# Designing an antibody Fv against MsrB

The target was peptide methionine sulfoxide reductase MsrB: MSEKAKTLEEWQQQLTPDQFYVCRLKGTEHPFSGKYYKVPDVAGIYHCVCCGAELFETSTQFEAGCGWPSFYQPIKANAVEEHEDNSHNMHRVEVVCAQCKAHLGHVFPDGPPPTGLRYCINSIAINFQEK

The starting heavy (HC) and light (LC) chains, each numbered sequentially, were: VH: EVQLLQSGAELVRPGALVKLSCKASGFTSDEFIFHWVKQRPEQGLEWFGWILLQVGFTIYDPKFQGKASITADTSSNTAYLQLSSLTSEDTAVYYCAGMELEDGKIAYWGQGTSVTVSS VL: DVLMTQTPLSLPVSLGDQASISCRSSQSLVSDMGETNLEWYLQKPGQSPKLLIYKVSNRFSGVPDRFSGSGSGTDFTLKISRVEAEDLGVYYCFQNTFGTNTFGGGTKLEIK

Folding the sequences together gives this model.
């Protein structure tokens, strides 16, 4: 099998139950239940828990008060993909890892300068690596 | 049209074990979820777990995790509920219900299986 | 653990009345997508539950327009504009937002 084409079963064998639920089944962690909703005191990079790709860094992180880690932009423009979701009378933009398509969370237009964007990301979908 | 067909009624003794089945047909999704729901006589509905058919991934209500075991067989599109160490509190109708994962709603219900625990 | 509280437990009505049933969650039901996975079911005597409303306010296929759902966050309401005999039974709210799911305690809609 190619690294890009892992099956749902292969992901289940690799991930913890909570990681699998959020990242592959598009589940949502409870607000304030994860590790990373507060900005850490040290600089670092958040990686995709599924594939290890670099997604976000602490320099763009802020405390939004929403209960999930929040960033005003990804580490690079192509680190994530954004998929429009217009279901249920709502316009939502899903954020996925560009490399493995893991569900990460959503992006909203209510964030701070410079982008005005808030990437609201499930803690369970990312791992922090101190620099 | 999706249909869920559950196994027949069970009369069992306290301390025994019972395994109920629920077969799905007519779904088109690659990701189908079975939910299990308990209803004691003249009581409300209690959800206690779901399973993703295709990979056997489960989530349980913690209150039922030691009582119930949910499994599935992808080749037969069938989910199973195993109840252990039965007591009179396990006398109930057990429903399976179905959800295509992308829909996010429980749209399909089986007819229910009556389990009676009697000494 | 998310608790779902329904009121009233019993709602006696005359046919043609408007009925209103309340459901309150112990915590917000908003997902990371901003959706609220709050559902309403009707169980008639001797029958399996049937889906009426999903995602707070969407009527399931075949559900009459006299049923409407509303609410947000922690407070939700099911309304029946004109109760008919086929509407009698027990109504349940249900949350399925965070992987572990919860039914409300039920509200019995019955004739006065």
């Amino acid at each position: 099998m190619s690294e890009k084409a892992k099956t749902l079963e292969e992901w289940q064998q690799q991930l913890t139950p909570d990681q699998f639920y959020v990242c592959r089944l598009k589940g949502t962690e409870h607000p304030f239940s994860g590790k990373y909703y507060k900005v850490p005191d040290v600089a670092g990079i958040y990686h995709c828990v599924c594939c290890g790709a670099e997604l976000f860094e602490t320099s763009t992180q802020f405390e939004a008060g929403c209960g999930w880690p929040s960033f005003y932009q990804p580490i690079k423009a192509n680190a994530v993909e954004e998929h429009e979701d217009n279901s249920h009378n709502m316009h939502r933009v899903e954020v996925v890892c560009a490399q493995c398509k893991a569900h990460l969370g959503h992006v909203f237009p209510d964030g701070p300068p410079p982008t005005g964007l808030r990437y609201c990301i499930n803690s369970i979908a990312i791992n922090f690596q101190e620099k | 049209e999706v249909q869920l067909l559950q196994s027949g009624a069970e009369l069992v003794r306290p301390g025994a074990l019972v395994k109920l089945s629920c077969k799905a047909s007519g779904f088109t999704s690659d990701e189908f979820i079975f939910h299990w729901v308990k209803q004691r006589p003249e009581q409300g509905l209690e959800w206690f777990g779901w399973i993703l058919l295709q990979v056997g991934f489960t989530i349980y209500d913690p209150k039922f995790q030691g009582k119930a075991s949910i499994t599935a067989d992808t080749s037969s599109n069938t989910a199973y509920l195993q109840l252990s160490s039965l007591t009179s509190e396990d006398t109930a109708v057990y429903y399976c219900a179905g959800m295509e994962l992308e829909d996010g709603k429980i749209a399909y219900w089986g007819q229910g299986t009556s389990v009676t625990v009697s000494s | 653990d998310v608790l779902m509280t329904q009121t009233p437990l019993s709602l006696p009505v005359s046919l043609g009345d408007q009925a209103s049933i309340s459901c309150r969650s112990s915590q917000s039901l908003v997902s990371d997508m901003g959706e609220t996975n709050l559902e309403w079911y009707l169980q008639k005597p001797g029958q399996s539950p049937k889906l009426l409303i999903y995602k707070v306010s969407n009527r399931f296929s075949g559900v009459p327009d006299r049923f409407s759902g509303s609410g947000s966050g922690t407070d939700f309401t099911l309304k029946i504009s004109r109760v008919e005999a086929e509407d009698l039974g027990v109504y349940y709210c249900f949350q399925n937002t965070f992987g572990t799911n919860t039914f409300g305690g039920g509200t019995k809609l019955e004739i006065k």

All structures and binding outcomes here were computed, and none was measured.

## LC CDR1 beside target R92 and H106

With LC M33G/N37Q, the first candidate was predicted to grip the target far better than the starting design. LC M33 had rested against target H106 and made backbone hydrogen bonds to target R92 and H106. Glycine kept only the bond to H106, and LC G34 also lost its backbone bond to R92. In return, LC D32 gained a hydrogen bond to target H106, and LC S31 settled against target T28.

Glycine may have let the loop seat more comfortably. LC position 37 had no lasting target contact with either residue, but an indirect contribution could not be excluded. Both swaps were kept, and this candidate became the current lead.

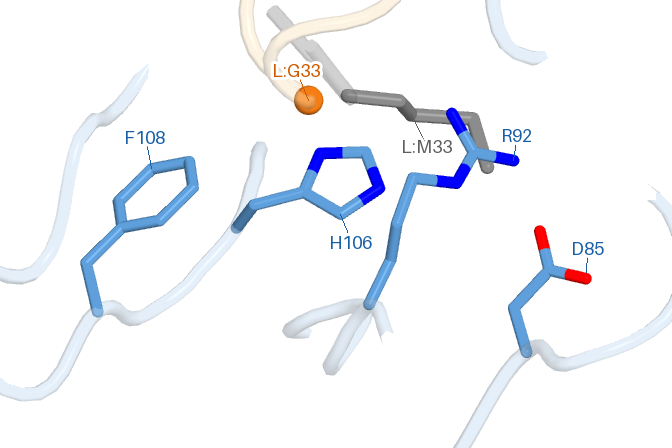
LC M33G near target D85, R92, H106 and F108, with the old side chain gray, the new residue orange and the target blue. Throughout, dashed lines are the polar contacts of just the one model drawn; the text goes by what most predictions agree on, which may be fewer bonds.

The LC S31D/D32Y candidate was compared with the current lead, and its predicted binding was far worse. LC D31 added a salt bridge to target R92. Tyrosine at LC 32 spread across target T28, W68, G105, H106 and N122 and still hydrogen-bonded to H103 and N122, but it gave up the aspartate's bonds to T28 and H106. LC K55 also lost a hydrogen bond to target H88. Broader packing apparently did not repay the lost polar contacts, and the pair was dropped.

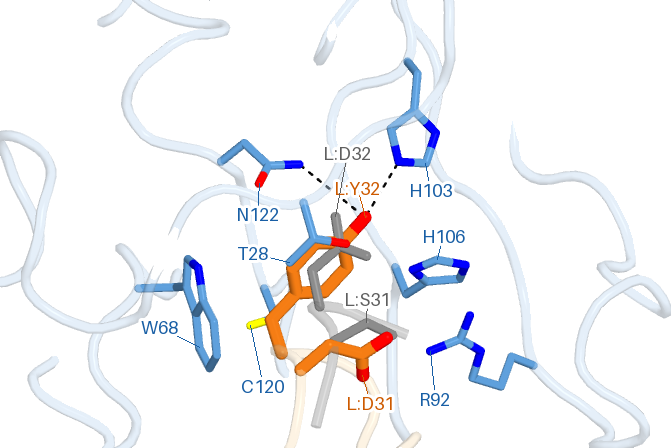
LC S31D/D32Y among target T28, W68, R92, H103, H106 and N122.

The LC S31D swap alone seemed to help predicted binding, and it joined the current lead. Aspartate preserved serine's contact with target T28 while pairing its negative charge with target R92, and LC D32 gained a backbone hydrogen bond to target H106. Separating the swaps pointed to LC D32Y as the source of the previous loss: a harmful swap had hidden a useful one.

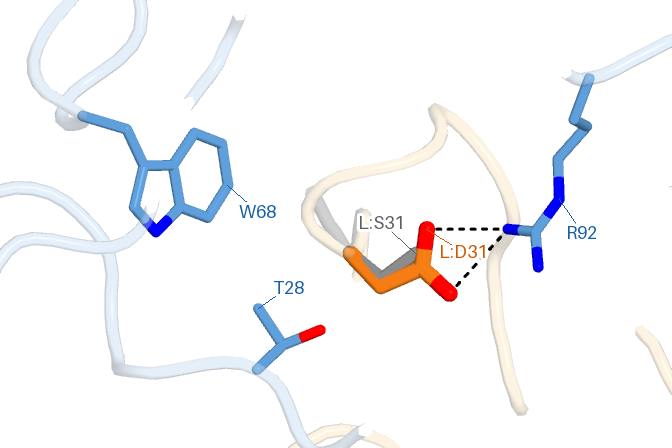
LC S31D beside target T28, W68 and R92.

## HC loops along the target helices

With HC Q54E/G104K, the binder was predicted to hold the target better. Neither original residue had a persistent target contact. Afterward, HC E54 in CDR2 only grazed target L8, and HC K104 in CDR3 only grazed target Y21 and K26. Such faint contacts did not explain the gain, and neither swap could be credited alone. Both were carried forward.

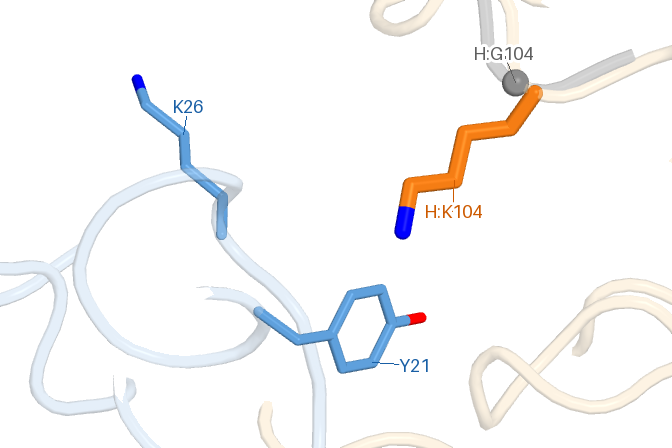
HC G104K near target Y21 and K26.

## Around target H88, N89 and R92

The LC D31S/S57F candidate was weighed against the current lead, and its modelled binding was worse. Serine at LC 31 still lay against target T28 but could not form the salt bridge to R92. In CDR2, LC S57 had brushed target N89, whereas phenylalanine found no stable partner.

LC K55 gained packing and a hydrogen bond with target H88, but LC N58 left that histidine. The LC D32 backbone bond to target T28 and the LC E35 bond to target S87 also disappeared. The decline fitted the earlier benefit of LC D31, though the phenylalanine may have contributed. Neither swap was kept.

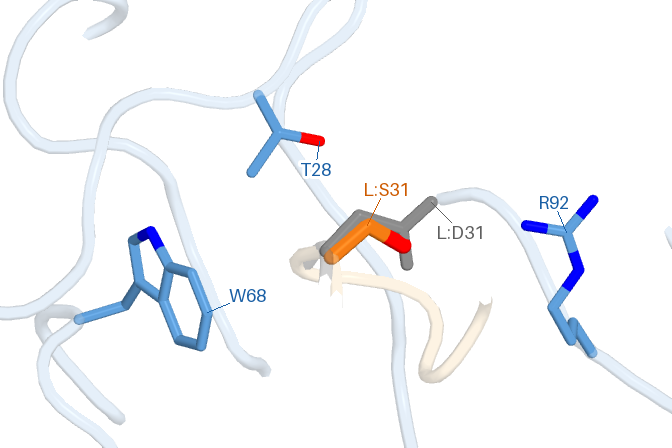
LC D31S with target T28, W68 and R92.

The LC S57Y swap seemed to do little to predicted binding. Tyrosine packed against target N89, which serine had only skimmed, suggesting that extra contact at this spot was worth little. The current lead kept its serine.

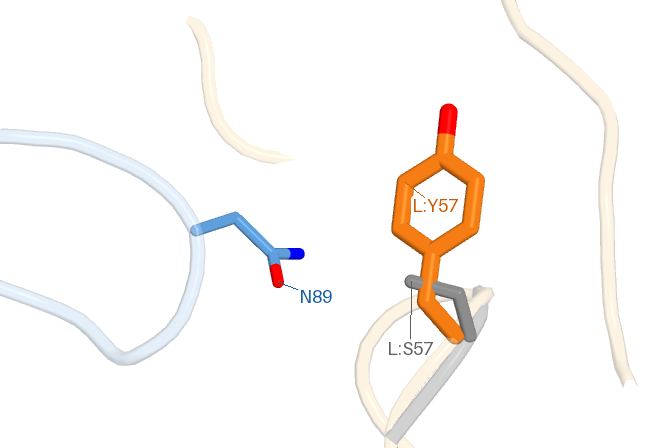
LC S57Y next to target N89.

With HC L101E/LC G34S, the binder's computed grip was far worse. HC L101 had nestled against target L25, a natural pairing of hydrophobic side chains, and the charged glutamate hardly reached it. LC G34 had lightly touched target M90, R92 and F108; serine pressed against F108, while the LC D32 backbone bond to target T28 and the LC E35 bond to target S87 were lost. Weaker hydrophobic packing, a disturbed LC loop or both could have been responsible. The pair was discarded.

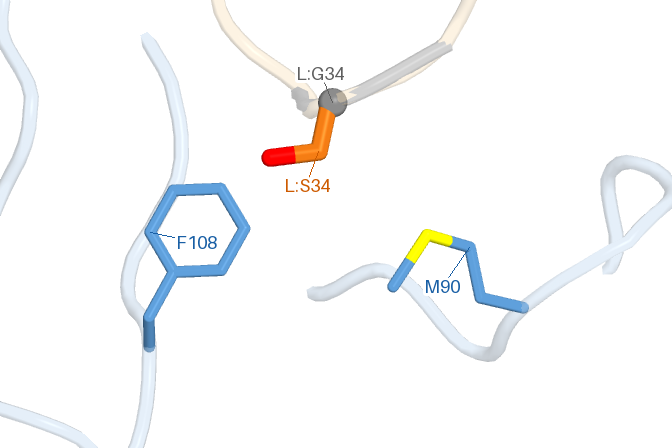
LC G34S beside target M90 and F108.

The LC Y54F candidate was set against the current lead, and its predicted binding was about equivalent. Without its hydroxyl, this framework ring went from a glancing contact with target H88 to packing against it. As at target N89, closer contact brought no evident reward, and the swap was not adopted.

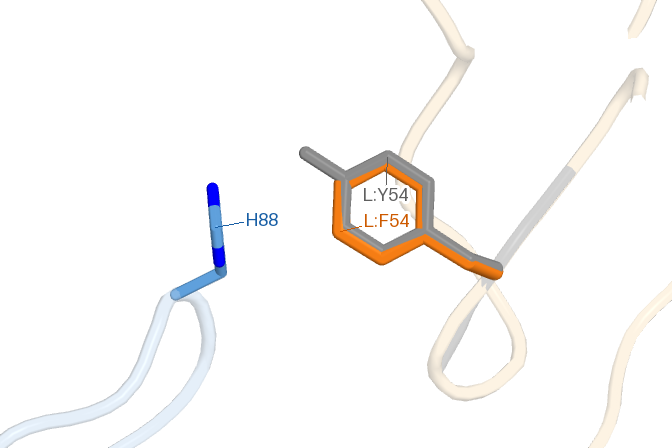
LC Y54F next to target H88.

## Near target K26 and H106

The HC K104E/LC G33Y swaps seemed to hurt predicted binding greatly. Glutamate at HC 104 lost the lysine's faint contacts with target Y21 and K26. Tyrosine at LC 33 packed against target R92, H103 and H106, hydrogen-bonded to the backbone of K26, and made a backbone bond to R92 in place of glycine's bond to H106.

Meanwhile, LC D31 lost its salt bridge to target R92, LC D32 lost a hydrogen bond to target H106, and HC L101 came away from target L25. The bulky ring may have displaced its neighbors, although the HC charge reversal was not tested separately. The current lead stood.

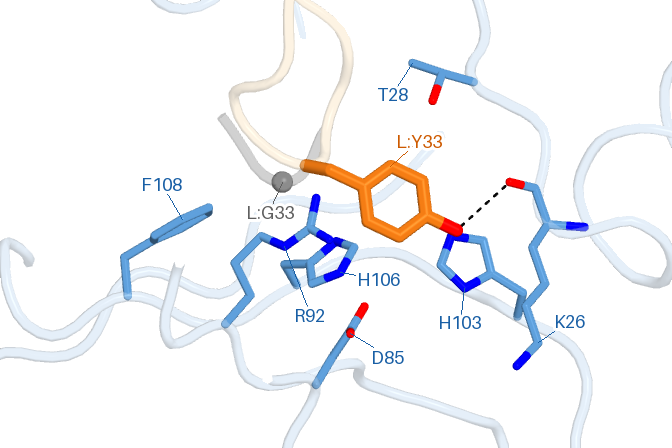
LC G33Y among target K26, T28, R92, H103 and H106.

## LC CDR3 on the target loop from T28 to P31

With LC Y54N/F98S, the binder was expected to grip about as well as the current lead. Asparagine at LC 54 lost a marginal contact with target H88. LC F98 had covered target T28, E29, H30 and P31. Serine packed only against H30, but hydrogen-bonded to its side chain and to the backbones of T28 and H30. LC D32 also gained packing against target W68. The new polar bonds plausibly offset the missing ring, but neither swap was retained.

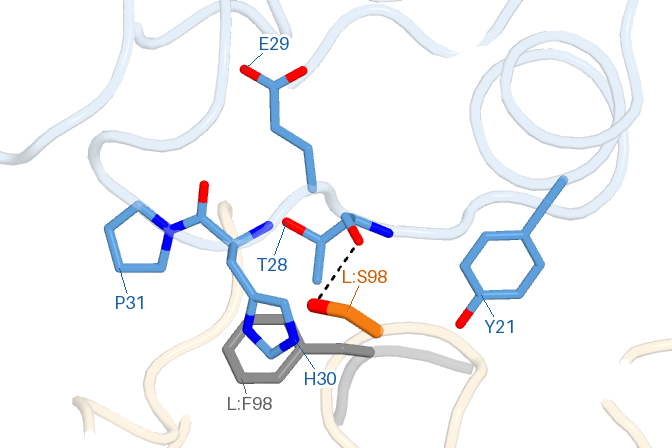
LC F98S with target Y21, T28, E29, H30 and P31.

The LC F98L candidate was compared with the current lead, and its computed binding was worse. Leucine likewise kept only the packing against target H30, but its side chain could not supply serine's hydrogen bonds. New packing of LC Y54 against target H88 did not make up the difference. This target loop appeared to accept either a broad aromatic face or a small polar partner, and leucine was neither. LC F98 stayed.

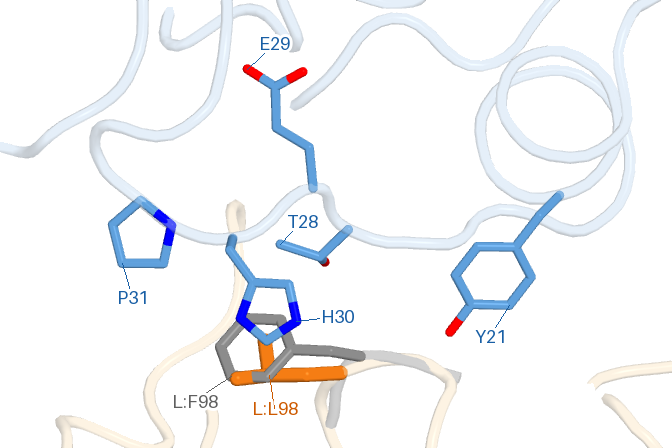
LC F98L with target Y21, T28, E29, H30 and P31.

## The acidic partners of target R92

The LC E35H swap seemed to weaken predicted binding. Glutamate had formed a salt bridge with target R92 and a hydrogen bond with S87. Histidine packed against target M90 and R92 and hydrogen-bonded to the arginine, but as a mostly neutral residue it was probably a poor substitute for a carboxylate. The glutamate was retained.

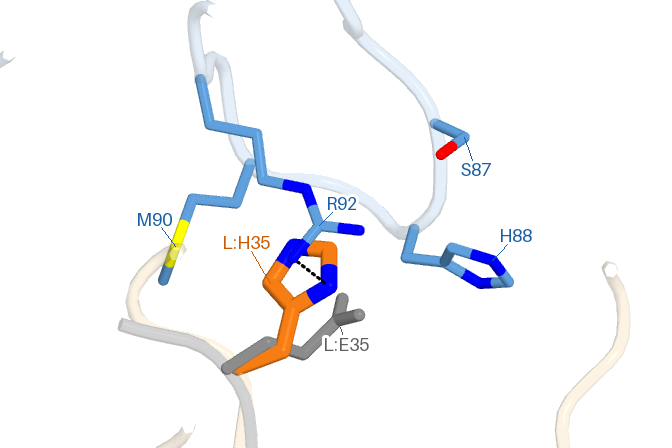
LC E35H near target S87, H88, M90 and R92.

With LC D31S/N58S, the binder was predicted to hold the target less well. LC 31 again kept its contact with target T28 and lost the salt bridge to R92, while the shorter serine at LC 58 no longer reached target H88. LC D32 gained packing against target W68 but lost its backbone bond to T28, and LC E35 lost its bond to target S87. Both candidates carrying LC D31S shed those same bonds, suggesting that the aspartate helped position the loop, though each carried another swap. The current lead was unchanged.

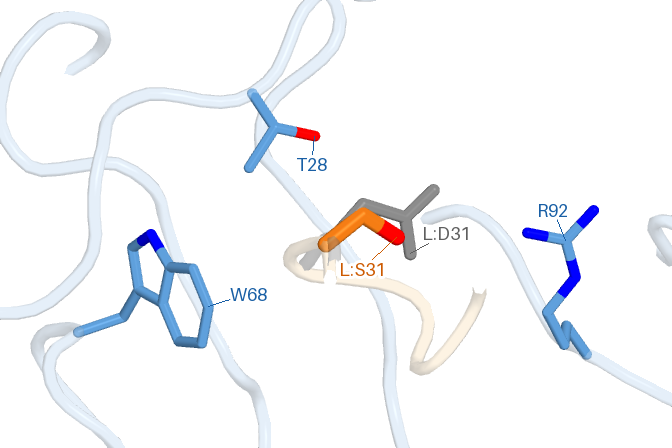
LC D31S beside target T28, W68 and R92.

## Where both chains meet target Y21

The HC G56D/LC G99E candidate was weighed against the current lead, and its modelled binding was about the same. HC 56 only grazed target Q12 with either residue. LC E99 preserved glycine's backbone bond to target Y21, packed against that tyrosine and hydrogen-bonded to target H30. LC F98 gained a backbone bond to target Y21, and HC F57 gained contact with target Q12, but HC F57 and I59 both lost their packing against Y21. Gains and losses appeared to cancel, and neither swap was carried forward.

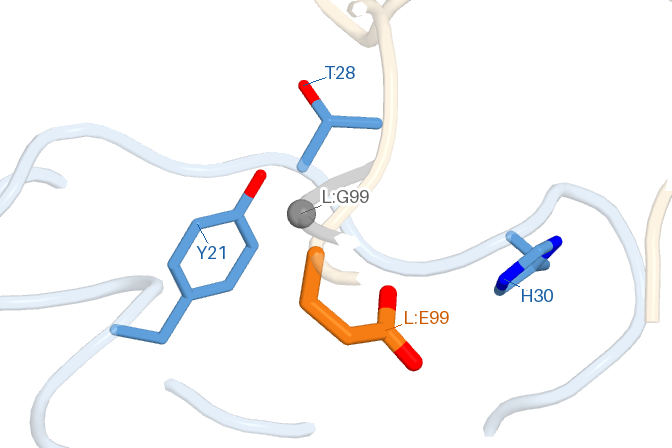
LC G99E near target Y21, T28 and H30.

## The site around target H103, H106 and N122

The LC D32R swap seemed to hurt predicted binding severely. Aspartate had hydrogen-bonded to target T28, H103, H106 and N122. Arginine kept only the N122 bond, although it formed a salt bridge with target E29 and lay along T28, W68, C120, I121 and N122. LC F98 also lost contact with target E29. Like tyrosine earlier, the larger residue apparently could not replace the compact bonding network of a short carboxylate. The swap was rejected.

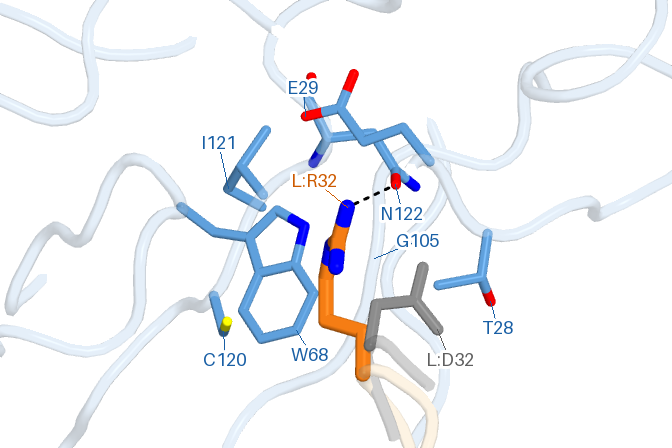
LC D32R among target T28, E29, W68, C120, I121 and N122.

## The whole interface

The best design overall carried HC Q54E/G104K and LC S31D/M33G/N37Q, and was predicted to bind far better than the start, with a confidently modelled interface. Its sequences were: VH: EVQLLQSGAELVRPGALVKLSCKASGFTSDEFIFHWVKQRPEQGLEWFGWILLEVGFTIYDPKFQGKASITADTSSNTAYLQLSSLTSEDTAVYYCAGMELEDKKIAYWGQGTSVTVSS VL: DVLMTQTPLSLPVSLGDQASISCRSSQSLVDDGGETQLEWYLQKPGQSPKLLIYKVSNRFSGVPDRFSGSGSGTDFTLKISRVEAEDLGVYYCFQNTFGTNTFGGGTKLEIK

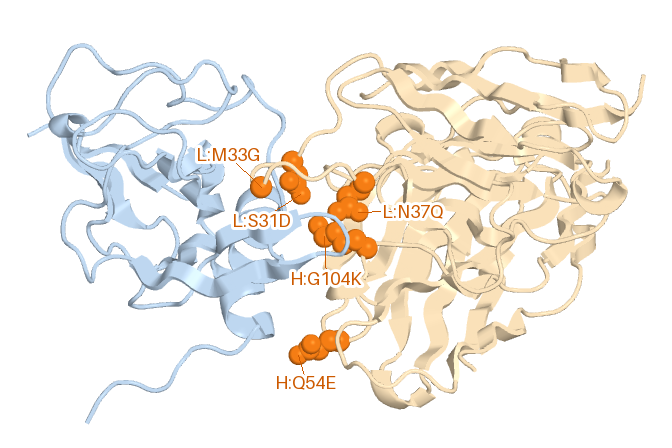
The final complex, with the target pale blue, the binder pale orange and the side chains that differ from the start as orange spheres.

The predictions favored a compact, acidic LC CDR1. Aspartate at LC 32 served target T28, H103, H106 and N122, while LC D31 and E35 paired with target R92. Glycine was favored at LC 33 and 34, although those positions were only changed alongside others. LC 98 suited an aromatic ring across target T28 to P31, with hydrogen-bonding serine a possible alternative. LC Q27, N58 and G99 added contacts with target H30, H88 and Y21, respectively.

On the target helices, the best model used hydrophobic side chains: HC W50, L52, F57, I59 and L101 around target Y21 and L25, and HC V55 against target L8, E9 and Q12. Of these HC residues, only L101 was ever swapped.

The predictions argued against large residues at LC 32, loss of either acid facing target R92, and leucine at LC 98. Less certainly, they disfavored bulk at LC 33 and a negative charge at HC 101. Extra packing on target H88 or N89 earned little, so the predictions favored preserving the LC hydrogen bonds and salt bridges over simply covering more surface.